# Fitting a nanobody to the helix and strand of a heavy-metal-associated domain

The surface that the binder covers consists of one face of a helix and a neighbouring strand. Aspartate and glutamate side chains are spaced along it, with an arginine and a few small nonpolar residues among them. It belongs to a heavy-metal-associated domain-containing protein from Gemmatimonadota, and the sequence used may be just one domain of that protein.

Target sequence: MDTVTLHIEGMSCGHCVNAVNKALNGVEGAKVVSVQIGRAVVETAPDGPSVDRLVAAVDEAGYDATPTTA

The binder is a nanobody of 125 residues, whose three variable loops are called CDR1, CDR2 and CDR3.

Starting sequence: QVQLVESGGGVVQPGRSLRLSCAASGSISSILIMGWYRQAPGKQRELVASILIDSGSTNYADSVKGRFTISRDNSKNTMYLQMNSLKPEDTAVYYCYALSVYYDLYGLPYYYKYWGQGTQVTVSS

Folding the sequences together gives this model.
């Protein structure tokens, strides 16, 4: 399992946390470890989703994600 | 850089259909996701539909599921939104949208958003 940390802009409240959580859990092969305002941590299977796929999922939810350095 | 041009908006009666088109040009190989957003007067811009470029997987707002269909022409850099059973609540400016990624020499990703200028859809009798 790999761990991906995302910096997330546009989050301002607890409702944003739920939306991002749902979006990331909707990605096949991803398991959300934590979501808080400005930050999400996700575990991915070795044959699971790319970092770009996770960024796309957060984008679909209305927020801007970028991976942080390891 | 990516350029997006929408077309196909207009005025229609409730229950009718429209098809929106979005032509993409420029650095199109970098696009991760394309989609349609809409904004009605006095409301926030909302996602209508999106399509992942690599898989073709689609996503829809609950308010349009079963009525709207997003698609993409593989031989052309064109995305479509088929809007059936239109309601007055669908009245809005519709924007084509793309999210792109670029990698620098060190492999670091940079994500950019691109928007069209919008096309008006009006559903009224």
């Amino acid at each position: 399992m790999d761990t991906v940390t995302l910096h997330i802009e546009g989050m301002s409240c607890g409702h944003c946390v739920n939306a991002v959580n749902k979006a990331l859990n909707g990605v096949e092969g991803a398991k959300v470890v934590s979501v808080q305002i400005g930050r999400a941590v996700v575990e991915t299977a070795p044959d699971g989703p790319s970092v770009d796929r996770l960024v796309a999922a957060v984008d679909e939810a209305g927020y801007d994600a970028t991976p942080t350095t390891a | 850089q990516v350029q997006l041009v929408e077309s196909g908006g207009g005025v229609v009666q409730p229950g009718r259909s429209l098809r929106l088109s979005c032509a993409a040009s420029g650095s199109i190989s970098s696009i991760l996701i394309m989609g349609w957003y809409r904004q009605a007067p006095g409301k926030q811009r909302e996602l209508v539909a999106s399509i992942l470029i690599d898989s073709g997987s689609t996503n829809y707002a609950d308010s349009v599921k079963g009525r709207f269909t997003i698609s993409r022409d593989n031989s052309k850099n064109t995305m479509y939104l088929q809007m059936n059973s239109l309601k007055p609540e669908d009245t809005a400016v519709y924007y084509c949208y793309a999210l792109s990624v670029y990698y620098d020499l060190y492999g670091l990703p940079y994500y950019y958003k691109y928007w069209g200028q919008g096309t008006q859809v009006t559903v009224s009798s």

Residues are numbered sequentially along each chain, not by an antibody convention. The target's helix presents Asp52, Arg53, Val55, Ala56, Asp59 and Glu60, and its strand runs from Asp64 to Pro67. Every statement about binding comes from a computed assessment of a predicted structure, not from measurement. Each step makes one or more replacements in the incumbent, the best design so far, and compares the variant with it.

## Step 1: L105I

The first replacement is L105I, and the resulting variant is predicted to bind about as tightly as the incumbent. Leu105 lies in the binder's CDR3 and has no persistent contact with the target, and neither does the isoleucine that replaces it. Exchanging one nonpolar isomer for another away from the contact surface presumably gives the target little to respond to. The starting design remains the incumbent.

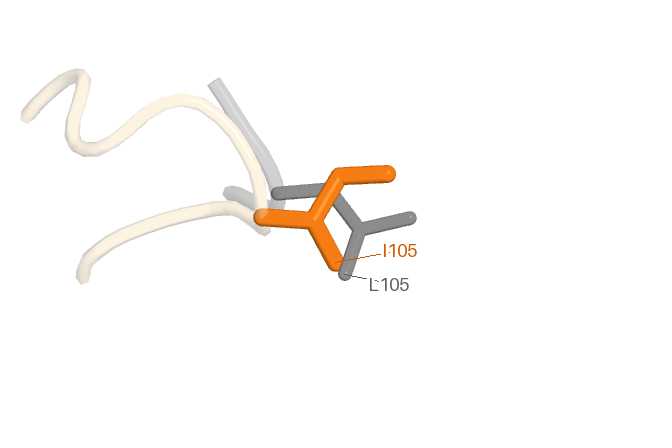
L105I, with no target residue near enough to draw; in the close-ups, the old side chain is gray, the new one orange and target residues blue. Dashes in these pictures mark polar contacts in a single prediction; the discussion ignores those that don't recur across predictions.

## Step 2: L52G and Y111M

The predicted effect of L52G with Y111M on affinity is strongly detrimental. In the incumbent, Leu52 of CDR2 rests against the target's Arg53. Tyr111 of CDR3 spans helix and strand, hydrogen bonding to the target's Asp52 while lying against Val55 and Pro67.

Glycine has no side chain to offer, and methionine has neither the ring nor the hydroxyl of tyrosine. The variant cannot be placed reliably on the target, so its contacts are unknown. Either loss could be responsible, and both replacements are discarded.

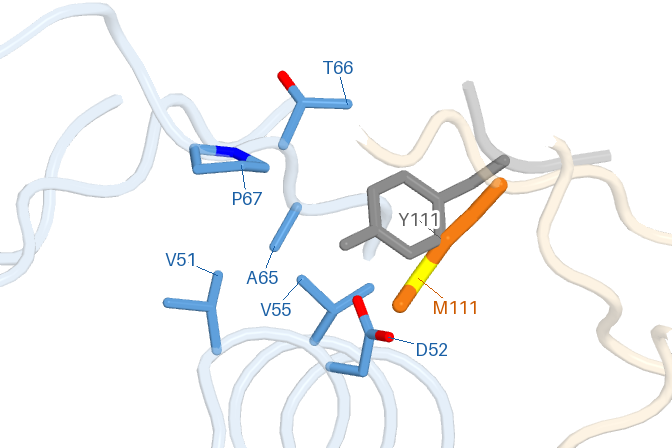
Y111M overlaid on the incumbent's pose, with target residues including Asp52, Val55 and Pro67.

## Step 3: N59S and Y103G

Together, N59S and Y103G appear highly detrimental to predicted binding. The binder's Asn59, in CDR2, only grazes the target's Glu60, whereas Tyr103, in CDR3, hydrogen bonds to the target's Asp52. Serine shortens the first side chain and glycine removes the second, and no trustworthy complex emerges. The lost hydrogen bond is the more obvious suspect, although glycine may also loosen the loop and the serine's share is unknown. Neither is kept.

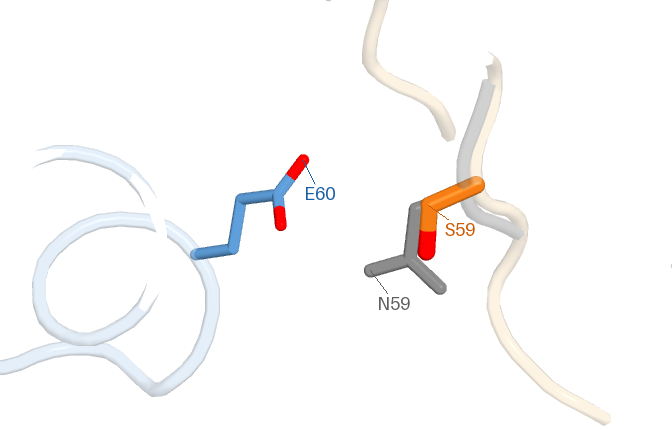
N59S superimposed on the incumbent's pose beside the target's Glu60.

## Step 4: L32G and Y97F

When L32G and Y97F are introduced into the incumbent, predicted binding declines sharply. Leu32 of CDR1 ordinarily sits against the target's Asp52, and Tyr97 of CDR3 both touches and hydrogen bonds to the target's Asp59.

Phenylalanine preserves the ring but lacks the hydroxyl that suits a carboxylate, while glycine gives up the leucine's contact surface. The variant's position on the target is uncertain, and the two losses cannot be separated. The incumbent stands.

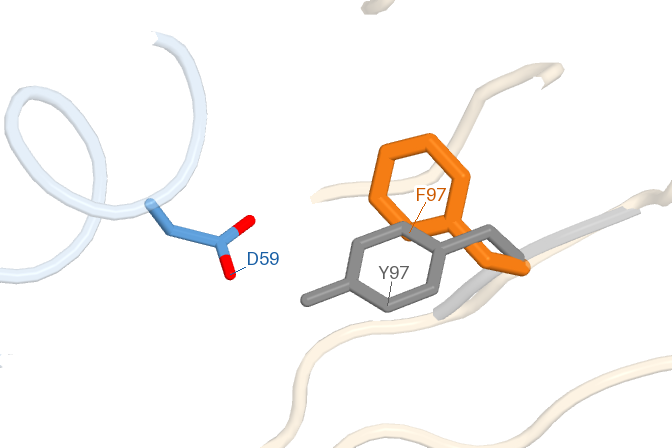
Y97F laid over the incumbent's pose, next to the target's Asp59.

## Step 5: K113S

Here K113S is evaluated alone, and the result is a far looser predicted binder than the incumbent. Lys113 of CDR3 forms a salt bridge with Asp64 on the target's strand. Serine is short and uncharged, and with it the model finds no dependable binding arrangement. Because nothing else changes, the loss belongs to this position, and it suggests that the strand's carboxylate needs a long, positively charged partner. Lysine stays.

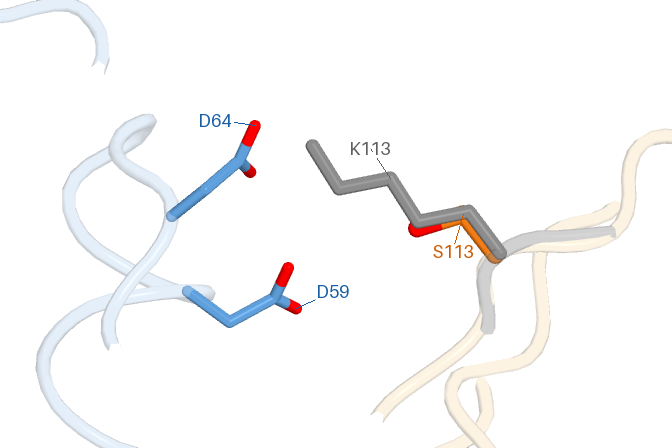
K113S overlaid on the incumbent's pose, with the target's Asp59 and Asp64.

## Step 6: Y103W and Y111V

For Y103W with Y111V, the expected effect on affinity is severely detrimental. Both of these CDR3 tyrosines hydrogen bond to the target's Asp52. Tryptophan can donate a hydrogen bond, but from a bulkier ring with different geometry. Valine cannot, and is probably too short to cover the target's Val55 and Pro67 as Tyr111 does.

No credible complex is obtained, and the pair is dropped. Since both partners of Asp52 change at once, tryptophan's own suitability remains open.

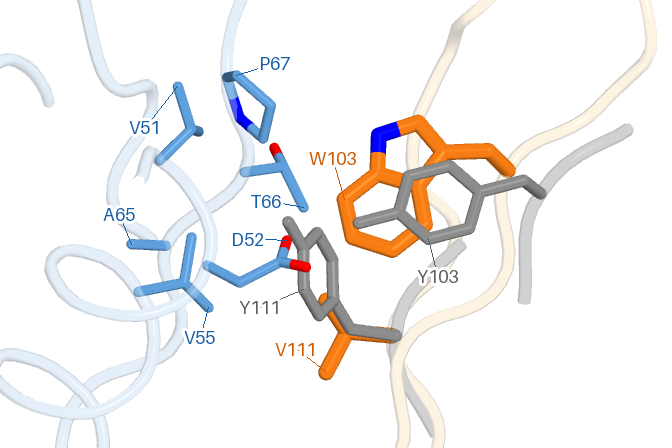
Y111V and Y103W superimposed on the incumbent's pose, near target residues including Asp52, Val55 and Pro67.

## Step 7: I33R and L108T

In the prediction, I33R with L108T appears highly beneficial to binding. Ile33 of CDR1 offers only a nonpolar surface to the target's Glu60. Arginine keeps contact with Glu60, extends to the target's Asp59 and forms a salt bridge with it. A long cationic side chain is a natural match for these adjacent acids.

Other contacts develop too: the binder's Asn59 now lies against Glu60 and hydrogen bonds to it, and its Leu99 meets the target's Ala56. Position 108, in CDR3, has no lasting target contact as leucine or threonine. The contacts therefore point to arginine, although this step does not isolate it. Both replacements enter the new incumbent.

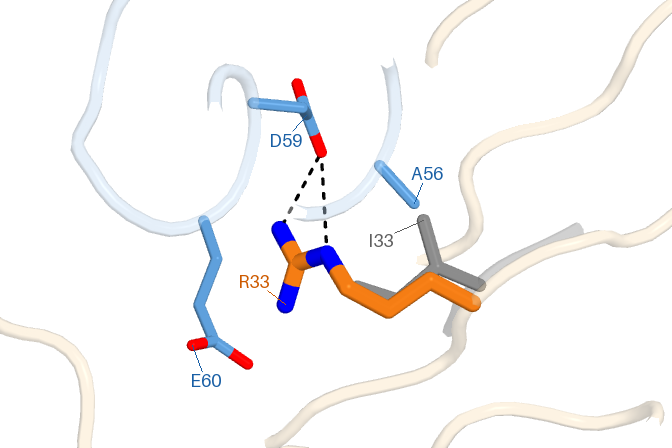
I33R beside the target's Ala56, Asp59 and Glu60.

## Step 8: S50K

When S50K is introduced, modelled binding falls steeply. Ser50 of CDR2 sits against the target's Glu60 and hydrogen bonds to it. Lysine would complement that charge, yet the variant has no reliable placement on the target. A likely explanation is space: where a serine already reaches its partner, a lysine may be too long to fit, particularly with the binder's Arg33 and Asn59 gathered around the same glutamate. Serine is retained.

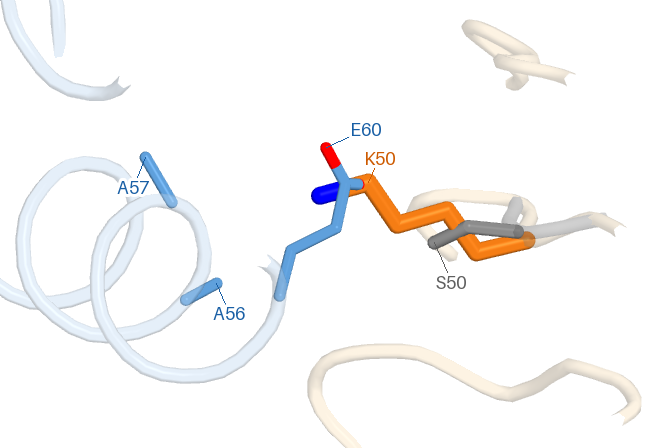
S50K laid over the incumbent's pose, with the target's Ala56, Ala57 and Glu60.

## Step 9: Y103R

The replacement under evaluation is Y103R, and it gives a tighter predicted binder than the incumbent. The hydrogen bond from Tyr103 to the target's Asp52 becomes a salt bridge from Arg103. Arginine can still donate hydrogen bonds from the end of a long side chain, and it adds an opposite charge, which plausibly accounts for the gain. The new incumbent carries I33R, Y103R and L108T.

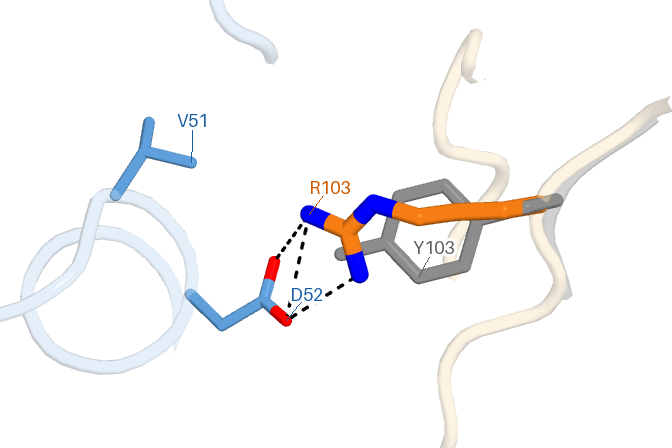
Y103R next to the target's Val51 and Asp52.

## Step 10: R33I and L105I

The computed effect of R33I with L105I on affinity is detrimental. Back at position 33, isoleucine touches the target's Glu60 but loses the salt bridge and contact with Asp59. The binder's Asn59 also loses its hold on Glu60, and Leu99 no longer meets the target's Ala56.

Position 105 remains out of steady contact, and L105I was neutral in step 1, so the loss of arginine is the probable cause. Thr108, still present, does not preserve the neighbouring contacts without it. The incumbent is unchanged.

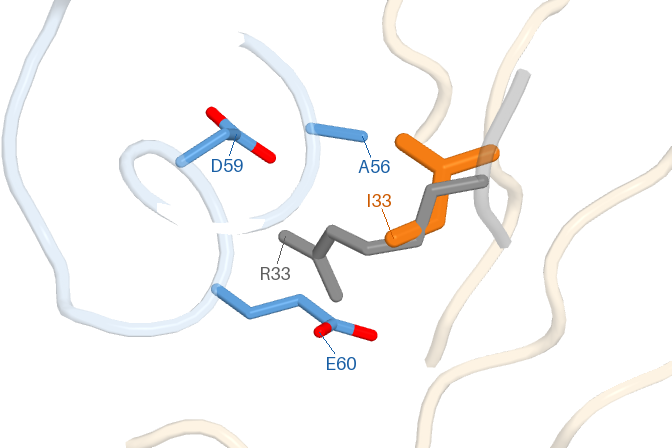
R33I with the target's Ala56, Asp59 and Glu60.

## Step 11: R33M

On its own, R33M appears detrimental to predicted binding. Methionine is long and flexible enough to touch the target's Asp59 and Glu60, as arginine does, but it cannot form the salt bridge. The hydrogen bond from the binder's Asn59 to Glu60 also disappears. This single replacement shows that Arg33 itself contributes, and implies that covering the acids is worth less than pairing with their charge. Arginine is kept.

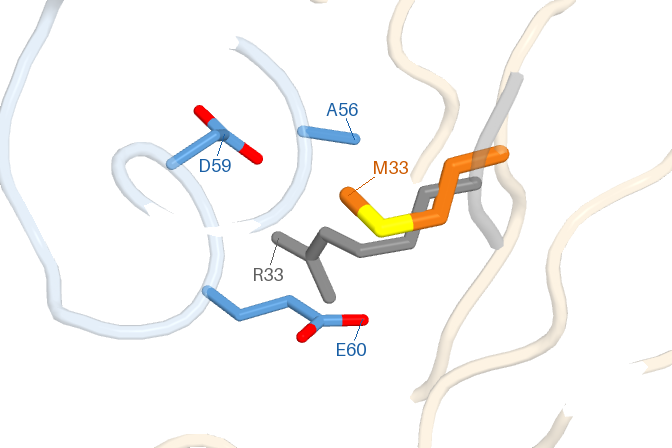
R33M beside the target's Ala56, Asp59 and Glu60.

## Step 12: R33G and Y111R

With R33G and Y111R introduced into the incumbent, predicted binding declines greatly. Glycine removes the side chain that bridges to the target's Asp59. Arginine at 111 could in principle pair with the target's Asp52, but it gives up the aromatic ring lying across that residue, Val55 and Pro67.

The model cannot settle on a convincing complex. Losing Arg33 is already known to be costly in these predictions, so the damage done by Y111R, if any, is unresolved. Both are rejected.

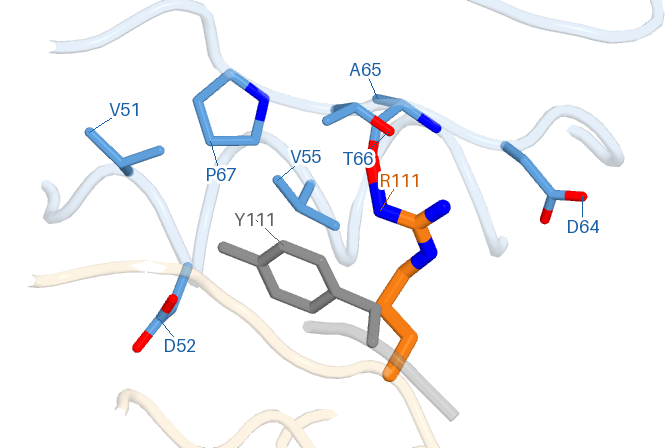
Y111R among target residues including Asp52, Val55, Asp64 and Pro67.

## Step 13: R103F

Next comes R103F, which yields a much looser predicted binder than the incumbent. The salt bridge to the target's Asp52 is lost, and phenylalanine makes only glancing contact with that residue. Tyrosine, which differs from phenylalanine only by a hydroxyl, formed a hydrogen bond here. Position 103 thus seems to need a polar group that can engage the carboxylate, which a bare ring cannot supply. Arg103 stays.

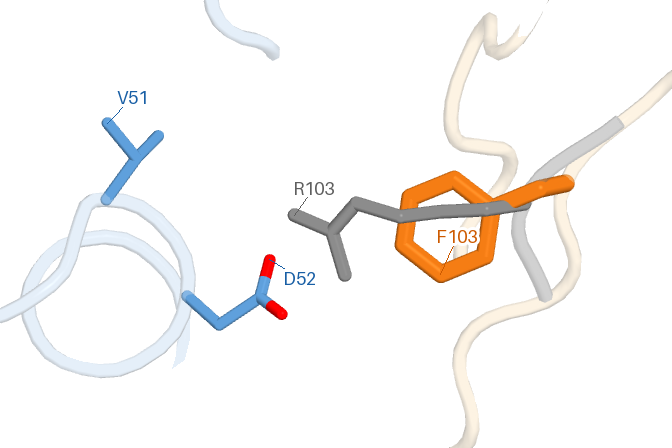
R103F next to the target's Val51 and Asp52.

## Step 14: I53S and R103Y

Essentially no effect on affinity is expected from I53S with R103Y. Tyr103 restores the hydrogen bond to the target's Asp52 in place of the salt bridge. The binder's position 53, in CDR2, makes no sustained target contact as either isoleucine or serine.

Step 9 favoured arginine over tyrosine, so a decline would have been reasonable, and the contacts do not explain its absence. Serine may compensate indirectly, or arginine's advantage may be less secure than it seemed. The incumbent is retained.

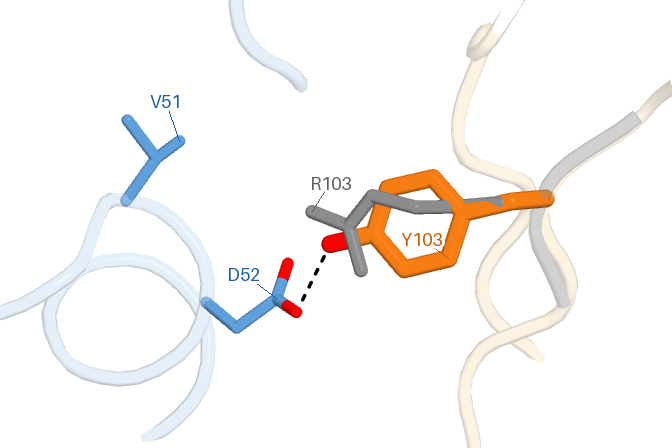
R103Y with the target's Val51 and Asp52.

## Step 15: R33I and L105Y

The combination of R33I and L105Y appears detrimental to modelled binding. Isoleucine again touches only the target's Glu60, giving up the salt bridge to Asp59. Around Glu60, the binder's Asn59 loses its hydrogen bond and close contact, and Ser50 no longer nestles against it. Tyr105, despite its size, finds no regular partner on the target. The resemblance to step 10 suggests that position 33 is again responsible, and neither replacement is adopted.

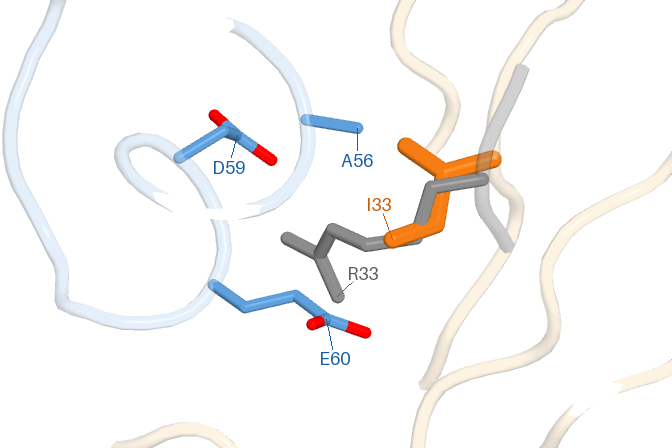
R33I near the target's Ala56, Asp59 and Glu60.

## Step 16: L99Y

When L99Y is introduced, predicted binding drops sharply. Leu99 of CDR3 fits against the target's Ala56 and Asp59, on the face of the helix. With tyrosine there, the binder can no longer be positioned with confidence. Although its hydroxyl could in principle bond to an aspartate, the larger, rigid ring probably crowds a space that leucine already fills. Leucine is retained.

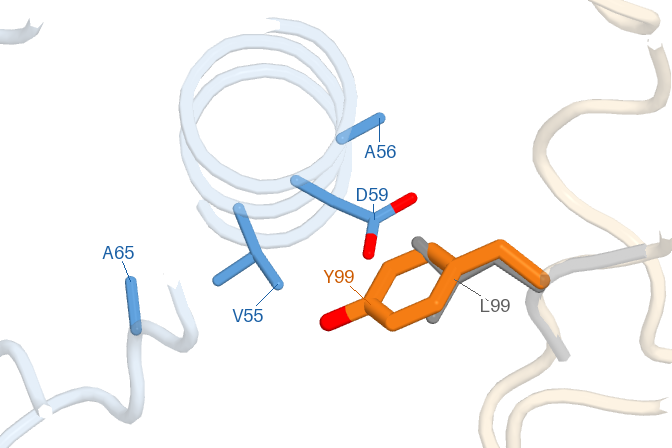
L99Y overlaid on the incumbent's pose, with the target's Val55, Ala56, Asp59 and Ala65.

## The final design

The best design is the incumbent from step 9, carrying I33R, Y103R and L108T. Its interface is modelled with confidence, and it is predicted to bind far better than the starting design.

Final sequence: QVQLVESGGGVVQPGRSLRLSCAASGSISSILRMGWYRQAPGKQRELVASILIDSGSTNYADSVKGRFTISRDNSKNTMYLQMNSLKPEDTAVYYCYALSVYRDLYGTPYYYKYWGQGTQVTVSS

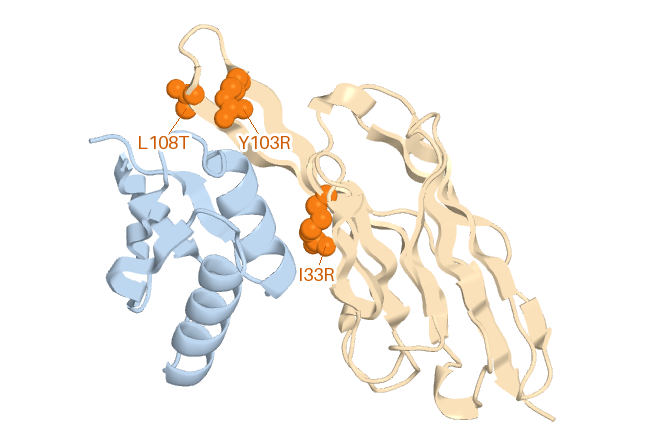
The final complex, with the target pale blue, the binder pale orange and the side chains that differ from the start shown as orange spheres.

## What this target wants from a binder

The predictions favour long, positively charged side chains aimed at the target's aspartates: Arg33 at Asp59, Lys113 at Asp64 and Arg103 at Asp52. Single replacements support each, although tyrosine is a workable hydrogen-bonding alternative at 103. The target's Glu60 is served by small polar partners, the binder's Ser50 and Asn59.

Between the charges, the favoured design fits Leu99 against the target's Ala56 and Asp59. Its Tyr111 bonds to Asp52 while covering Val55 and, together with Pro109, Pro67. Its Tyr97 bonds to Asp59, and its Leu32 and Leu52 meet the target's Asp52 and Arg53, respectively. Tyr111, Tyr97, Leu32 and Leu52 are prudent to keep, though each was changed only alongside another residue. Binder positions 53, 105 and 108 offer no steady contact.

The predictions disfavour nonpolar side chains at 33 and 103, serine at 113, and larger residues such as lysine at 50 or tyrosine at 99. On this acidic surface, a positive charge seems to help where it has both a carboxylate within reach and room to fit.